The binder covers an exposed β-strand on a thioesterase from Ectothiorhodospiraceae, along with a neighboring helix and the enzyme's N-terminal tail. All structures and binding outcomes here are computed, and none has been measured.

Target sequence: MARVQLELPTRFRYYTDLQVRVADVNYARHMGNDAVLGFMGEARARFLMTAGIQESHNPDNSGVVITDSVIVYKAEVFFGDRVRVHLEGRDFNKYGCDLVYLMENRDNGKELARGKTGMVFFDYREKRIYRRRRHSKRCFPNITRLQPLPPVAHEVIT

Starting 86-residue minibinder: MKQKIALILPAALSSPAEVIRKVRRFVRENRIIPKSIRVRRSKGDDSVVFRADETGDRFYPEDPEPPAYLFGGKDNGYFIVIIEEI

In silico complex, binder last:
């Protein structure tokens, strides 16, 4: 059996660039495991904002809850590196989706890490998993802006 | 080539016992032969350290603090599980 590879989508439509700063590295002069998670979290927040989605405190009390994540570390990241974080939503359903990450060195294309994060749509007013309300046309707000969804027999999206 | 993998498990969503079960399942399903498995909290005033050796048996406290973390000012950190393969 092959090692854990964490399959990536054929292409990513979204990326954002981050620069590794002194605060992101440990005394061993490379980026620690937690800082990698922080870069992915920053990229996620930016990605969601492109669709007008905050993780919490949206005007209609909708939001997301980040669930389990897997990160596969590929290479060390050093102070001063320019990092490109690619991100794509996958496996959308009425309850949530997965977010898939690829971190690469922007200057030489070296793969630094891969990640996958579970994301659940959440209703902060009801304090539970977001459910399409009876007689509502709305799925989770703005989710279609995160990717072109495949044609599926999902509810009317208008 | 050695592979390093992190499982990041929100403390608000996973009890310590559930963390153990998720780690064991992940290792089994991916047929990992672990050199080490280390579990810690990312932050919080309750710095509970869970130690899991390469086998994962009987290393977790059975009865963690109650998990009402979602809404009541509970720790919103996570368990960081680092798995290094031989």
């Amino acid at each position: 059996m092959a090692r854990v590879q964490l399959e990536l989508p054929t292409r990513f439509r979204y990326y954002t660039d981050l620069q590794v700063r002194v605060a992101d590295v440990n005394y061993a002069r490379h980026m620690g495991n937690d800082a990698v998670l922080g870069f992915m979290g920053e990229a996620r927040a930016r990605f969601l904002m492109t669709a007008g989605i905050q993780e919490s405190h949206n005007p209609d009390n909708s939001g997301v809850v980040i669930t389990d994540s897997v990160i596969v570390y590929k290479a060390e990241v050093f102070f001063g590196d320019r990092v490109r974080v690619h991100l794509e939503g996958r496996d959308f359903n009425k309850y949530g989706c997965d977010l898939v990450y690829l971190m690469e060195n922007r200057d030489n294309g070296k793969e630094l890490a891969r990640g996958k994060t579970g994301m659940v749509f959440f209703d902060y007013r009801e304090k539970r998993i977001y459910r399409r309300r009876r007689h509502s046309k709305r799925c989770f707000p703005n989710i279609t802006r995160l990717q072109p969804l495949p044609p599926v027999a999902h509810e009317v999206i208008t | 080539m050695k592979q390093k993998i992190a499982l990041i498990l929100p403390a608000a969503l996973s009890s310590p016992a559930e963390v153990i079960r998720k780690v064991r399942r992940f290792v089994r399903e991916n047929r990992i032969i672990p050199k080490s498995i280390r579990v810690r909290r990312s932050k919080g005033d309750d710095s509970v350290v869970f130690r899991a050796d390469e086998t994962g048996d009987r290393f977790y406290p059975e009865d963690p603090e109650p998990p009402a973390y979602l809404f009541g000012g509970k720790d919103n950190g996570y368990f960081i599980v680092i798995i290094e393969e031989i």

The binder's first strand pairs with the target's through backbone hydrogen bonds to Ser69, Ile71 and Tyr73. Around this seam, salt bridges reach target Arg3, Asp34 and Asp68. Each mutant is built on and compared with the reference, the best design so far.

## Mutant 1: I5Y + I8N + F71W

Binder Ile5 touches target Val4, Ile8 rests against target Leu37 and Ser69, and Phe71 has no steady contact. The mutant underperforms in silico and is dropped. Tyr5 reaches target Val72, but Asn8 keeps only its backbone pairing, and binder Gln3 loses target Val4 and Val72. Either loss could contribute.

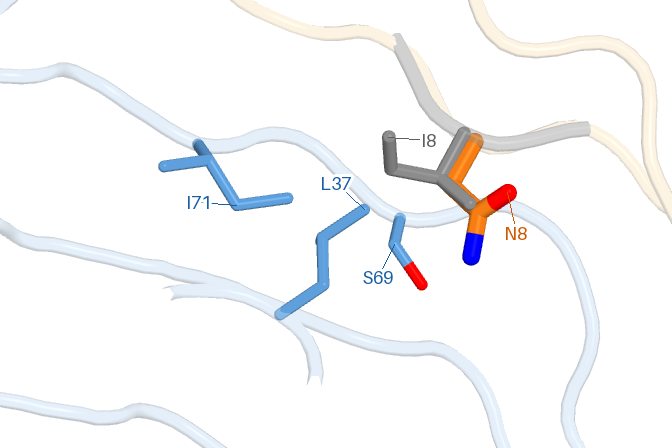
The I8N swap beside target Leu37, Ser69 and Ile71, with the old side chain gray, the new one orange and target residues blue. Here and below, any dashes link polar atoms that lie close in one sampled model; some don't hold up in repeat predictions, and the text doesn't count them.

## Mutant 2: A12I + E85D

Binder Ala12 sits in a loop without a stable partner, while Glu85 forms a salt bridge with target Arg3. This mutant is predicted to bind more tightly and becomes the reference. The pose shifts, Ile12 meets target Val65 and Phe122, and Asp85 nestles against Arg3, keeping the bridge. Binder Pro10 and Leu13 also reach Val65. Covering this hydrophobic patch plausibly helps, though neither swap is tested alone.

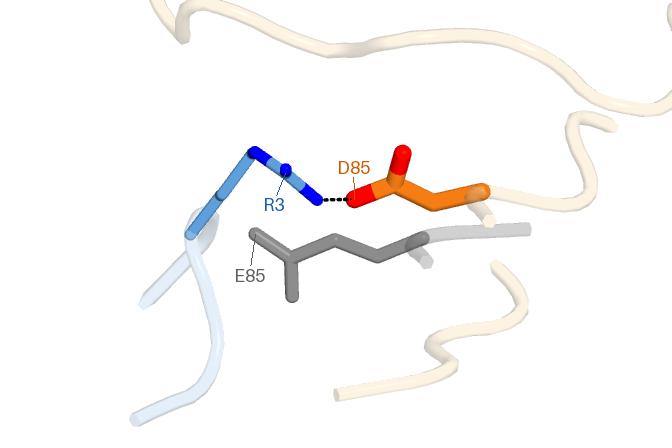
The E85D swap next to target Arg3.

## Mutant 3: I8V + R38S

Binder Ile8 now touches target Leu37, Ser69 and Ile71, while Arg38 has no lasting contact. The ranking is essentially unchanged, so the reference stays. Val8 retains Leu37 and the backbone pairing, suggesting that a smaller β-branched residue suffices.

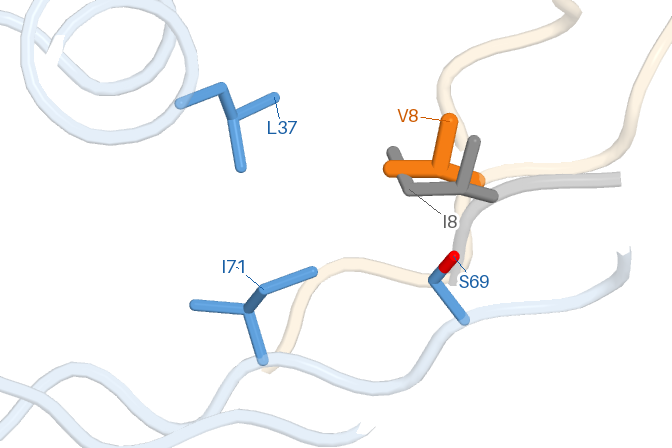
The I8V swap among target Leu37, Ser69 and Ile71.

## Mutant 4: Q3E + L9V

Binder Gln3 lies against target Val4 and Val72 and hydrogen-bonds to Val4's backbone; Leu9 touches target Asp68. The pair is expected to hurt and is discarded. Val9 still meets Asp68, but Glu3 trades its contacts for a salt bridge with target Lys74. A carboxylate may suit the space between the valines less well than a neutral amide.

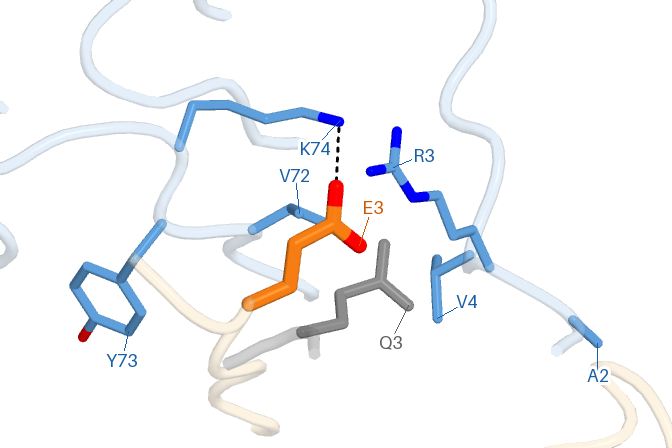
The Q3E swap near target Val4, Val72 and Lys74.

## Mutant 5: A6G + I8V + R40K

Binder Ala6 touches target Leu37 and Tyr73, Ile8 meets Leu37, Ser69 and Ile71, and Arg40 pairs with target Asp34. The result is a poorer predicted binder, leaving the reference in place. Lys40 preserves the bridge, and I8V was tolerated earlier, so suspicion falls on Gly6. It loses the side-chain packing, and glycine generally favors strands less.

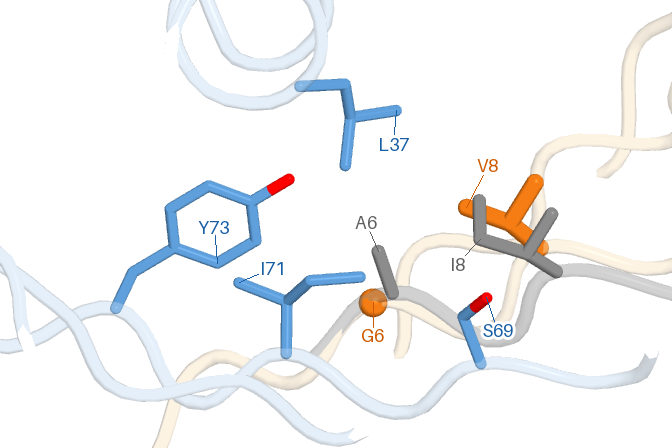
The I8V and A6G swaps facing target Leu37, Ser69, Ile71 and Tyr73.

## Mutant 6: L9Q + I80L

Binder Leu9 leans on target Asp68, and Ile80 grazes target Leu37. Predicted binding holds about level, and neither swap is kept. Gln9 adds a hydrogen bond to Asp68, while Leu80 brushes target Asp34. Binder Lys22 loses its packing against Asp68, perhaps offsetting the gain.

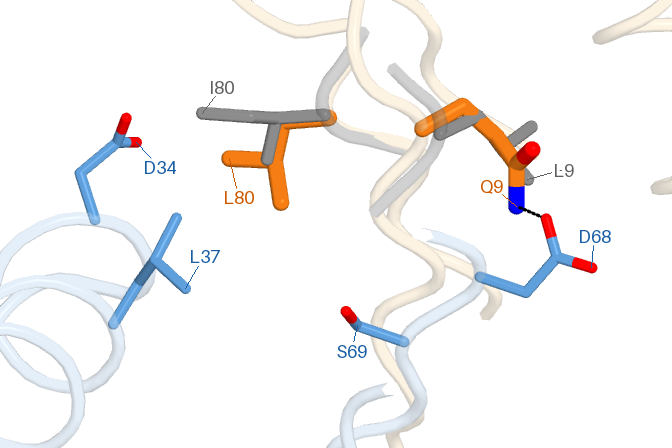
The L9Q and I80L swaps with target Asp34, Leu37 and Asp68.

## Mutant 7: V23A + V49D

Neither Val23, in the binder's helix, nor Val49, in its third strand, steadily touches the target. The mutant ranks about the same and is set aside. The replacements make no lasting contact either, which probably explains the indifference.

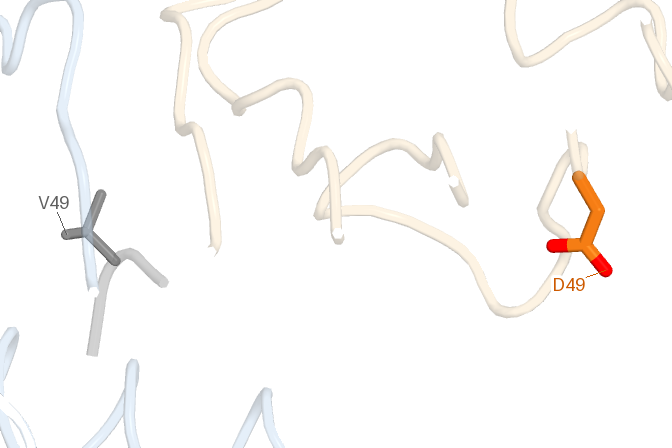
The V49D swap, with the old binder laid onto the new pose and no target residue close enough to draw.

## Mutant 8: A6I + D85E

Binder Ala6 sits against target Leu37 and Tyr73, and Asp85 pairs with target Arg3. This combination ranks lower and is dropped. Ile6 exchanges Tyr73 for target Asn33, which loses its hydrogen bond to binder Lys4, while Glu85 only skims the tail. Crowding at position 6, the lost salt bridge, or both could be responsible.

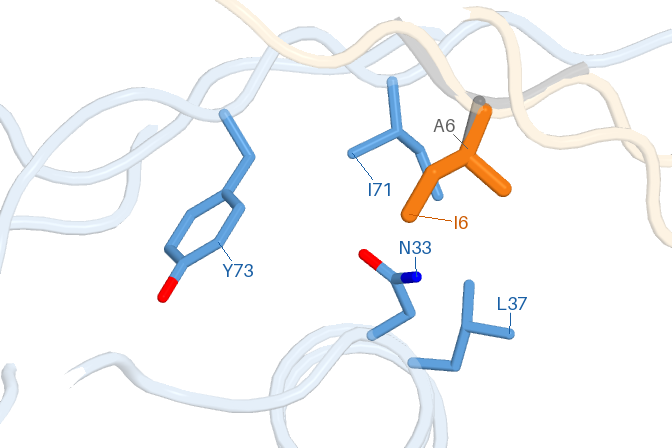
The A6I swap amid target Asn33, Leu37, Ile71 and Tyr73.

## Mutant 9: P10M + Y78M

Binder Pro10 covers target Val65 and Thr67, while Tyr78 touches target Ile66 and hydrogen-bonds to its backbone. The mutant is predicted to bind far more weakly and is discarded. Met10 gains a backbone hydrogen bond to target Asp68, but Met78 disengages, and binder positions 10, 12 and 13 all lose Val65. Proline's rigidity may be what holds this loop over the patch.

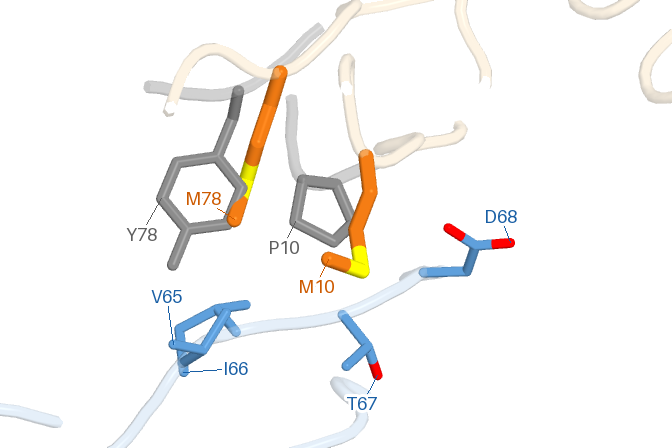
The P10M and Y78M swaps along target Val65 through Asp68.

## Mutant 10: A6N + R40H

Binder Ala6 contacts target Leu37 and Tyr73, and Arg40 bridges to target Asp34. In silico, the mutant underperforms by a wide margin, so the reference stands. Asn6 hydrogen-bonds to Tyr73 but leaves Leu37, and binder Lys4 loses its bond to target Asn33. The shorter, mostly neutral His40 abandons Asp34. Both swaps could carry a cost.

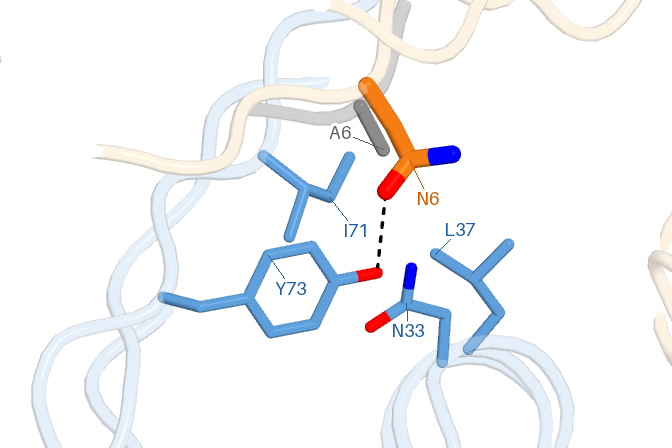
The A6N swap beside target Asn33, Leu37, Ile71 and Tyr73.

## Mutant 11: M1F + L7R + R31F

Binder Met1 grazes target Arg3, Leu7 touches target Val70, and Arg31 bonds to Arg3 through its backbone. The swaps are expected to make little difference and are not kept. Phe1 meets target Met1, and Phe31 preserves the backbone bond. Arg7 bridges to target Asp68 while binder Lys22 lets go of it, so one salt bridge may simply replace another.

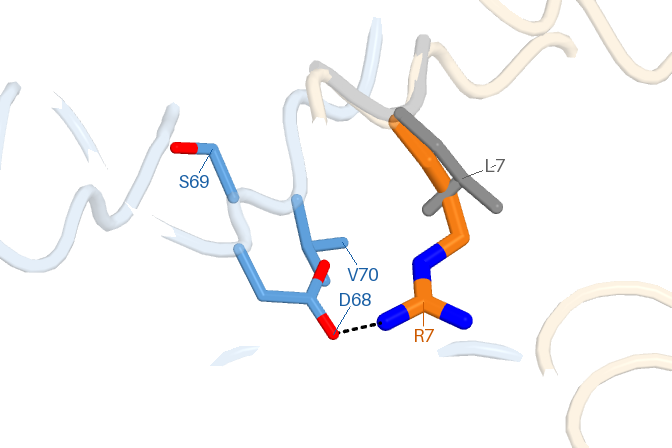
The L7R swap near target Asp68, Ser69 and Val70.

## Mutant 12: I8V + L9Y + Y69E

Binder Ile8 touches target Leu37, Ser69 and Ile71, Leu9 meets target Asp68, and the binder's Tyr69 has no steady partner. This mutant outperforms the reference in silico and replaces it. Val8 keeps only Ser69, Tyr9 stays against Asp68, and Glu69 remains unengaged. These contacts do not explain the gain.

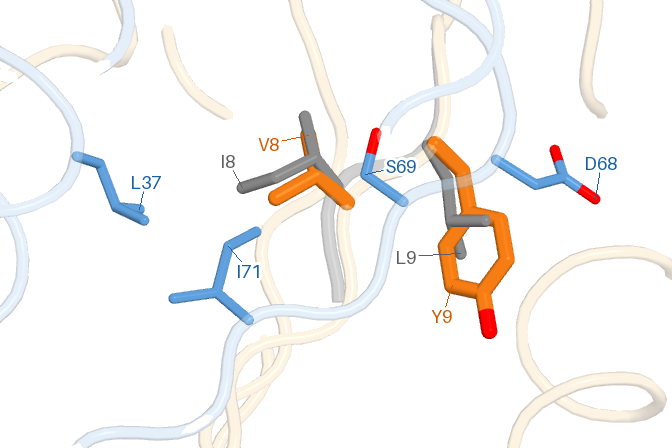
The I8V and L9Y swaps opposite target Leu37, Asp68, Ser69 and Ile71.

## Mutant 13: K4E + I5H

Binder Lys4 touches and hydrogen-bonds to target Asn33 and Tyr73, while Ile5 rests on target Val4. Weaker binding is predicted, and the pair is dropped. Glu4 keeps the hydrogen bonds and His5 still meets Val4, but binder Gln3 loses its hold on target Val4 and Val72. That also accompanied I5Y, hinting that a ring at position 5 disturbs this end of the strand.

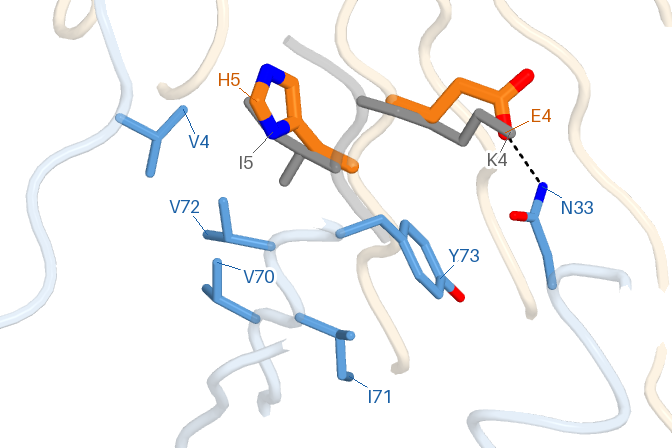
The K4E and I5H swaps near target Val4, Asn33 and Tyr73.

## Mutant 14: S14Y + P64L

Ser14 and Pro64 lie in binder loops, neither in steady contact with the target. The mutant is a better predicted binder and becomes the reference. Tyr14 lies against target Asp68 and hydrogen-bonds to it, while Leu64 finds no partner. The tyrosine's longer reach is the likelier explanation, although the swaps are not separated.

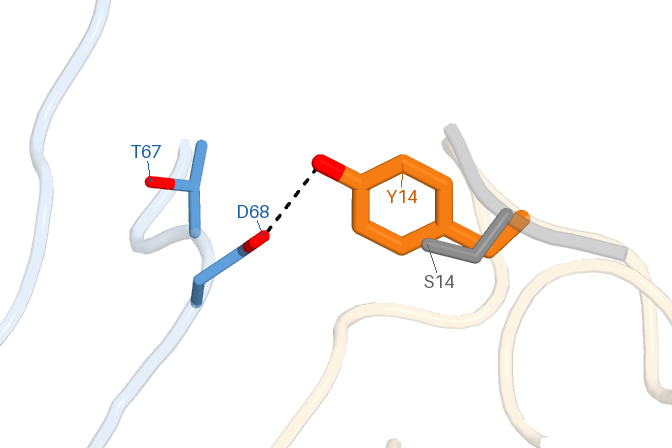
The S14Y swap beside target Thr67 and Asp68.

## Mutant 15: A6S + R38P

Binder Ala6 pairs with target Ile71 and touches Tyr73, while Arg38 has no stable contact. The mutant ranks lower and is discarded. Ser6 adds a hydrogen bond to Tyr73, but some packing against the target's tail disappears. Serine may suit the site poorly, or proline may distort the binder's second strand.

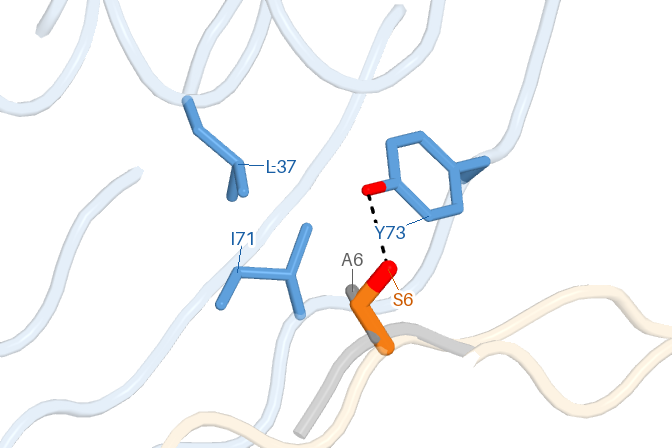
The A6S swap facing target Leu37, Ile71 and Tyr73.

## What this target wants

The best design is mutant 14, which ranks far higher than the start and carries I8V + L9Y + A12I + S14Y + P64L + Y69E + E85D.

Final sequence: MKQKIALVYPAILYSPAEVIRKVRRFVRENRIIPKSIRVRRSKGDDSVVFRADETGDRFYPEDLEPPAELFGGKDNGYFIVIIEDI

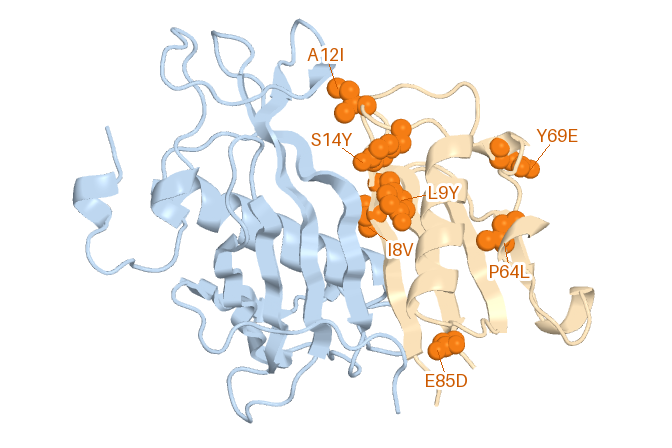
The final complex, with the target pale blue, the binder pale orange and side chains that differ from the start as orange spheres.

The predictions favor a binder strand whose positions 4, 6 and 8 pair with target Tyr73, Ile71 and Ser69. Along it, they prefer neutral Gln3, aliphatic Ile5, small Ala6, and valine or isoleucine at 8. Beyond it, rigid Pro10 and hydrophobic Ile12 and Leu13 cover the patch around target Val65 and Phe122. Binder Tyr9, Tyr14 and Lys22 surround target Asp68 with packing, hydrogen bonding and opposite charge, while binder Arg40 and Asp85 complement target Asp34 and Arg3.

Because the swaps come in groups, individual preferences remain inferences. Still, every mutant that replaces Ala6 or dislodges Gln3 ranks lower, and the largest predicted losses come from replacing Pro10 together with Tyr78, or Ala6 together with Arg40. The predictions favor preserving these anchors and avoiding new polar contacts that come at the expense of existing packing.